# Mutating a minibinder against a nuclear transport factor 2 family protein

The surface this binder covers centres on an exposed β-strand, flanked by helix and loop, in a nuclear transport factor 2 family protein from a Geodermatophilaceae bacterium. All structures and outcomes here are model predictions, and none has been checked at the bench.

Target: MSTPLDLIVAWHDAVRDRDLEAVAGLVHSDVEVGGPKGSGHGVDLIREWVQTSGIGLEIESFLQRGLTFVVGQEATWPDPDAAGGRTQPVAVASVFVVQGARISKILRFDEAEAALEAAGFRSTPN

Starting binder, 86 residues: QDDDDGPNSLYFIVKYGGVRVLLRLEYDEDTGRIRFSYGFLNKDKPEIDDDEFTEKFMDKYKDKLIKVFKRFLKFFLRNDDDDDDF

This is the structural model for those sequences.
């Protein structure tokens, strides 16, 4: 029914809408979550992060091989002092892996190059 | 054999006429060419004239998007000493 790309789009829409049931329902219960300093596992971890950070993520692009995606995103956060109540967008990137009908990995990075390395999309001599 | 598996697909989400359009660029390993296609992310069929959409948007942006994908591929493979041929 839903393609792997559709799952990733739906997950981003759920974050935008603060739909924590959908955020949790689109991932495996043991989803790997984290970034370059380490990862944790579990749907409660991703639910709590989305809830407490207030992050908004807008997809710009996907680079894909198989079921592994590097997703280029614009991130915003709540800022009561900013016009519109949110920060200016910041370009970030994430690795998403889909397994079966659910997302099994969400790794966040500040830069696309780190996400590409984590996804195995880049080989760097010396 | 499978150690050269960099990305082979690039997608963009754009808005046109109130709908989200998924733009797809896919490297065809058999022919060495980039395939361009598009689809709509809305669940319902959009009320967009296909000929108008193609003329006003796809024909205008297709070559630019192919160039962007070639640049992504070249950037990720820039430590090769060869010219990028996609």

Each round mutates the template, meaning the best design so far, and is compared with it.

## Round 1: N8→S

Where N8→S is made, predicted affinity slips. Binder N8 sits in the loop before the first strand, hydrogen-bonding backbone to backbone with target Q64. Serine could in principle do the same, but the variant has no reliable pose to explain the loss.

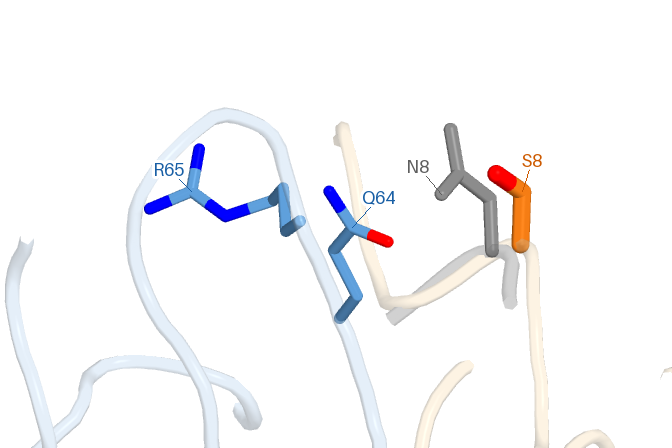
N8→S near target Q64 and R65, with the old side chain gray, the new one orange and target residues blue. The close-ups each come from a single predicted structure, whose polar contacts are dashed; the text follows the consensus of the predictions, so the two can differ.

## Round 2: N8→I, E26→R, E29→I

With N8→I, E26→R and E29→I included, the binder is expected to underperform the template. Besides N8's bond, little contact is at stake: second-strand E26 has no steady partner, and loop residue E29 grazes target R65. The new pose is uncertain, and no single mutation can be blamed.

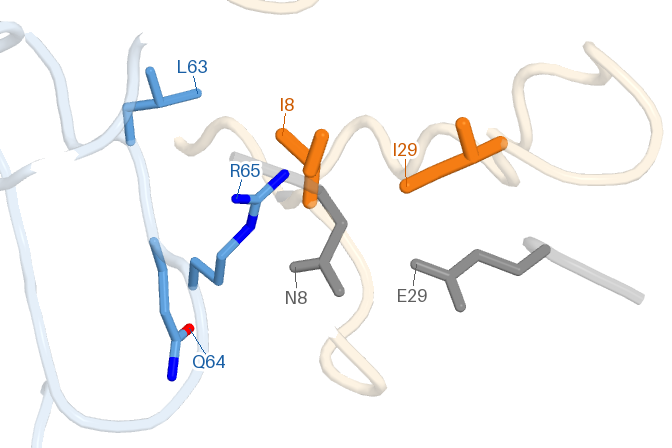
N8→I and E29→I with target L63, Q64 and R65.

## Round 3: F76→I

Variant F76→I is predicted to enhance affinity and becomes the template. In the binder's helix, F76 only brushes target R122, whereas I76 hydrogen-bonds through its backbone to target S123. Binder F72 and F75 gain packing on target A112 and R122, although N8 and S9 lose their backbone bonds to Q64. The smaller side chain probably lets the helix settle against the target's C-terminal tail.

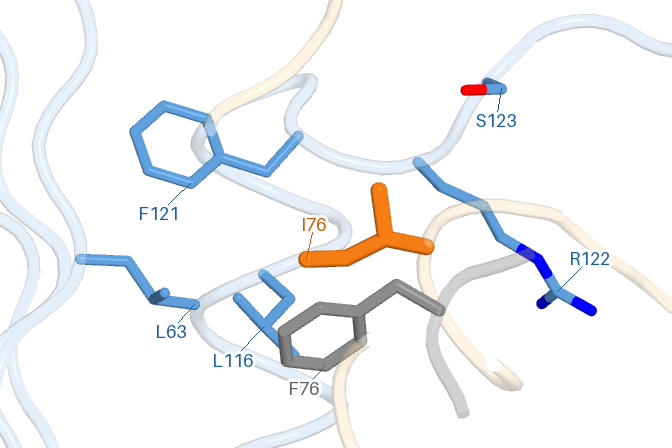
F76→I with target L63, L116, F121, R122 and S123.

## Round 4: N8→I

Next is N8→I alone, and modelled binding worsens. N8 has no steady contact in this template, while isoleucine packs on target L63 and R65. Binder P7, however, leaves L63 and F121, and binder I13 loses its backbone bond to target E60. The new packing may not repay those losses.

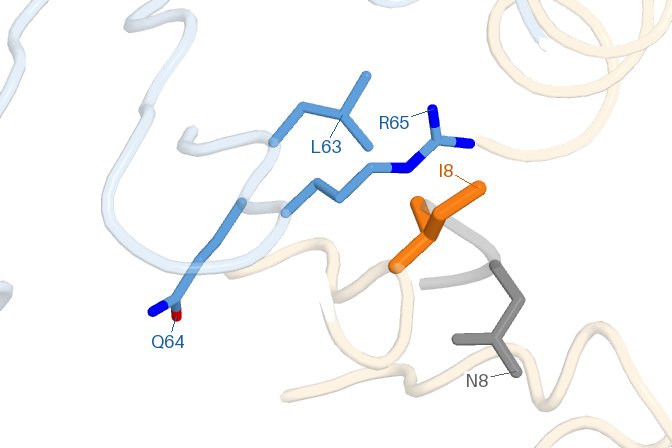
N8→I with target L63, Q64 and R65.

## Round 5: Y11→L

For Y11→L, computed affinity is worse. Leucine keeps this first-strand position's backbone bond and packing with target F62, and adds target L5. The cost may lie elsewhere, as binder L22, F72 and F75 lose contact with target F62, A112 and E113, respectively.

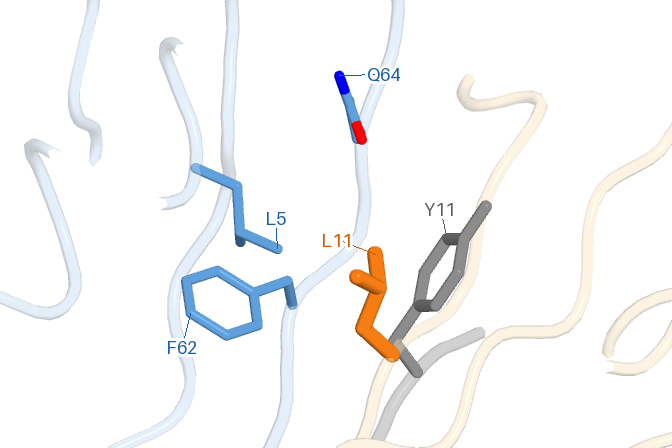
Y11→L with target L5, F62 and Q64.

## Round 6: D3→Y

D3→Y is flagged for a predicted affinity loss. D3, in the binder's N-terminal loop, has no steady partner, and tyrosine merely skims target R65. Removing a negative charge near an arginine could hurt, but the contacts don't settle it.

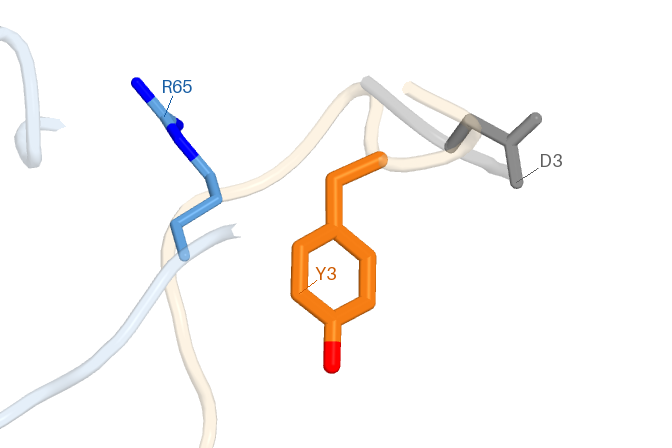
D3→Y with target R65.

## Round 7: F12→Y

Where F12→Y is made, predicted affinity is roughly preserved, and the template stays. Both rings pack from the first strand onto target S61, and tyrosine adds packing and a hydrogen bond with E60. The pose shifts, though, and binder F72 and F75 lose target A112 and E113, perhaps cancelling the gain.

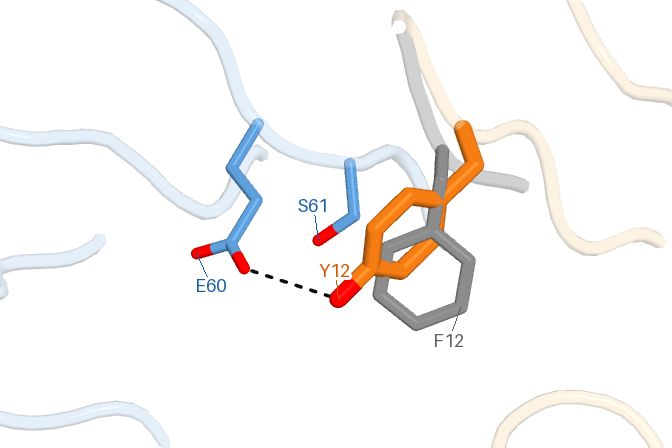
F12→Y with target E60 and S61.

## Round 8: R20→N

As long as it carries R20→N, the binder is expected to trail the template. Second-strand R20 forms a salt bridge with target D13, despite lying near the like-charged target R16. Short, neutral asparagine makes no steady contact, suggesting that the bridge outweighs the repulsion.

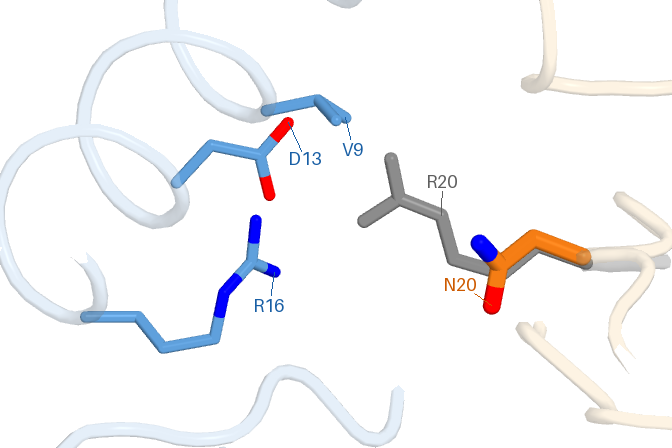
R20→N with target V9, D13 and R16.

## Round 9: I76→Y

Variant I76→Y is predicted to lower affinity. Tyrosine packs on target L116, but the hydrogen bonds to S123 go, the pose shifts, and binder F75 loses target E113 and L116. Neither aromatic tried here bonds to S123, so a ring looks too bulky.

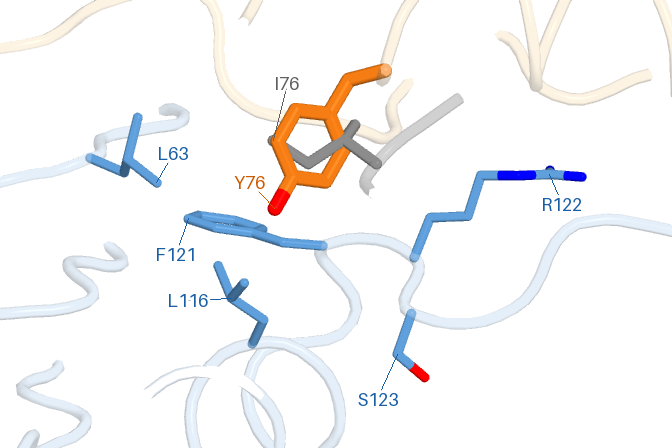
I76→Y with target L63, L116, F121, R122 and S123.

## Round 10: N8→I, Y11→L, F12→Q

This time N8→I, Y11→L and F12→Q come together, and modelled binding improves, giving a new template. Binder I8 packs on target R65, L11 retains tyrosine's contacts with F62, and Q12 trades packing on S61 for a hydrogen bond to the backbone of E60. Binder S9 and R24 also bond to target Q64.

Two of these mutations lose on their own, and F12→Q is never isolated, so the credit belongs to the combination.

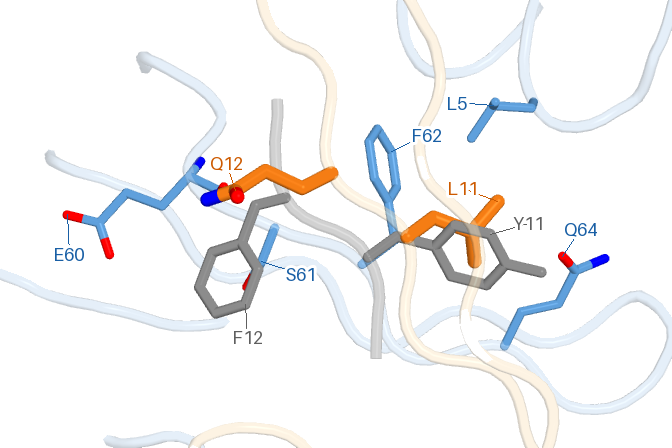
Y11→L and F12→Q with target L5, E60, S61, F62 and Q64.

## Round 11: D80→S

With D80→S, computed affinity falls. Neither residue makes steady target contact from the loop after the binder's helix. Yet the pose shifts, and binder F69 and F72 lose target L63 and A112, so the effect seems indirect.

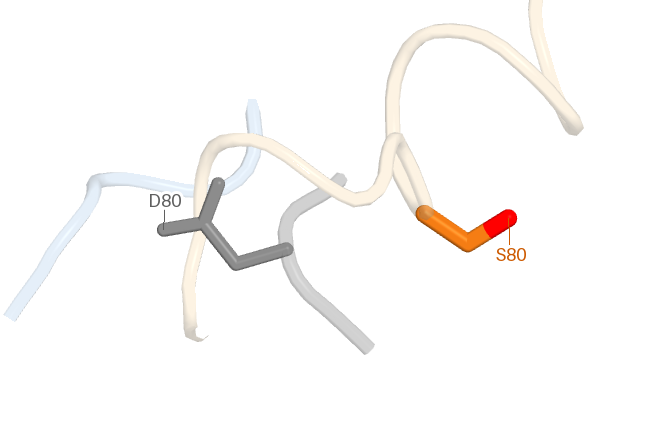
D80→S, with the old binder laid onto the new pose and no target residue close enough to draw.

## Round 12: F72→L

The flag on F72→L is a predicted drop in affinity. From the binder's helix, F72 packs across target L63, A112 and L116, whereas leucine hardly reaches L63 and L116. This hydrophobic patch apparently needs the larger, flat ring.

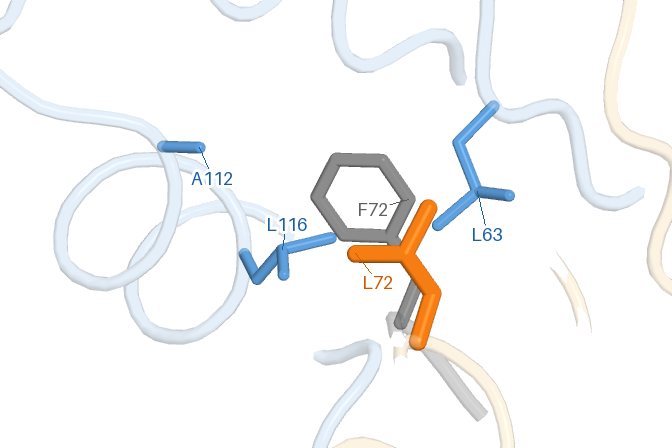
F72→L with target L63, A112 and L116.

## Round 13: R20→H

Where R20→H is made, predicted affinity drops sharply. Histidine, shorter and mostly uncharged, loses the salt bridge to target D13, as asparagine does. The pose also shifts, taking binder F69 off target L63 and F72 off A112, which may explain the larger penalty.

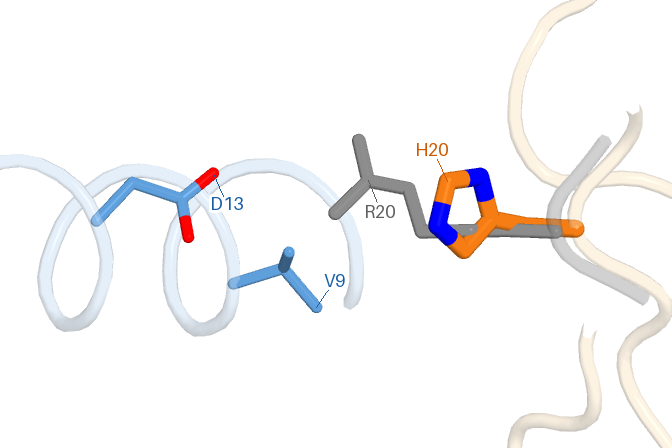
R20→H with target V9 and D13.

## Round 14: R78→Y

With R78→Y included, the binder is expected to fall far behind the template. Neither side chain has a steady target partner from this loop, so direct contacts offer no explanation. In the shifted pose, however, binder F69 leaves target L63, and F72 leaves A112 and L116.

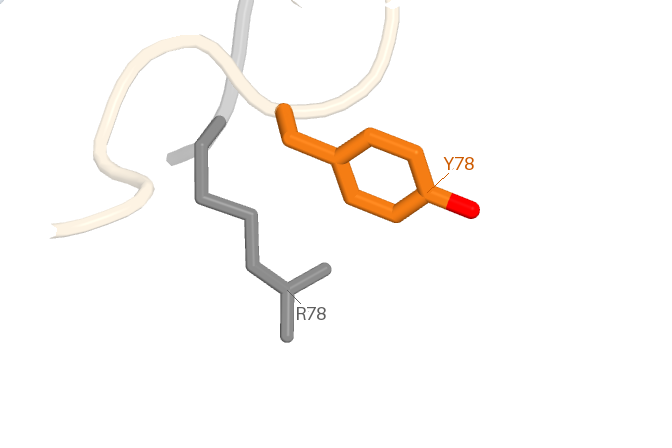
R78→Y, with the old binder laid onto the new pose and no target residue within drawing range.

## Round 15: D80→R

Variant D80→R is predicted to weaken binding. Position 80 still has no steady target contact, but binder F72 loses target A112 and L116. Since serine also fares worse, aspartate may help hold the end of the helix in shape.

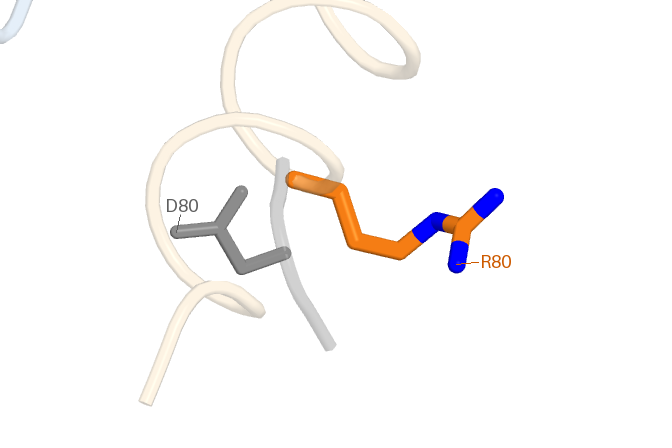
D80→R, with the old binder laid onto the new pose and no target residue near enough to show.

## Round 16: N79→R

Here the mutation is N79→R, and modelled binding improves, so it is kept. Neither residue contacts the target steadily. Instead, neighbouring R78 now packs on target R122 and hydrogen-bonds to the backbone of S123, and binder I76 gains a bond to S123. The mutation plausibly reshapes the loop to fit the target's tail.

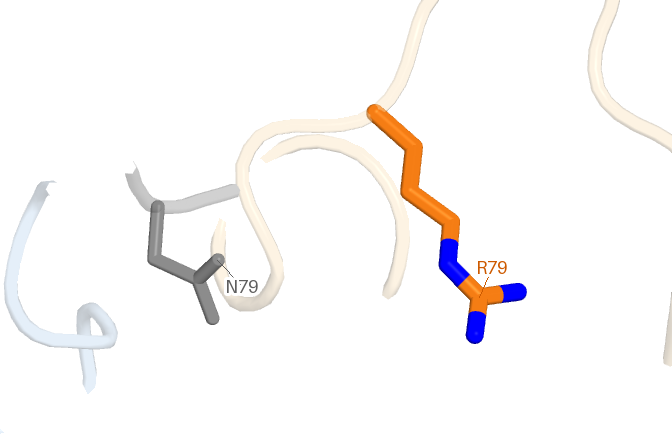
N79→R, with the old binder laid onto the new pose and no target residue close enough to draw.

## What the target wants

The best design overall carries N8→I, Y11→L, F12→Q, F76→I and N79→R. It is predicted to bind far better than the start, with a confidently modelled interface.

Final binder: QDDDDGPISLLQIVKYGGVRVLLRLEYDEDTGRIRFSYGFLNKDKPEIDDDEFTEKFMDKYKDKLIKVFKRFLKFILRRDDDDDDF

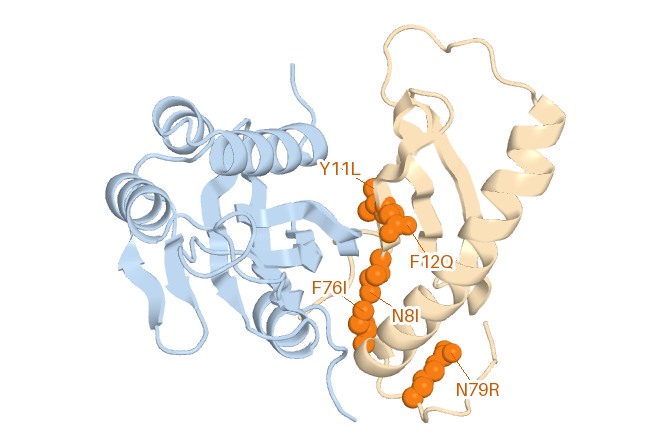
The final complex, with the target pale blue, the binder pale orange and side chains that differ from the start as orange spheres.

The predictions favor a binder strand paired with the target's, through backbone bonds from S9 to target Q64 and L11 to target F62. Hydrophobic I8, L10, L11 and I13 cover target R65, L63 and F62, while polar Q12 and R24 bond to E60 and Q64. I8, L11 and Q12 are supported only as a set.

In the binder's helix, the predictions favor phenylalanine at 72, joining F69 and F75 over target L63, A112 and L116, and a compact isoleucine at 76, whose backbone meets S123. Beyond it, they favor R78, R79 and D80. They also favor arginine at 20, although its bridge to target D13 is not among the final contacts.

They weigh against aromatics at 76, a smaller side chain at 72, short neutral residues at 20, and treating positions without target contacts as free to change.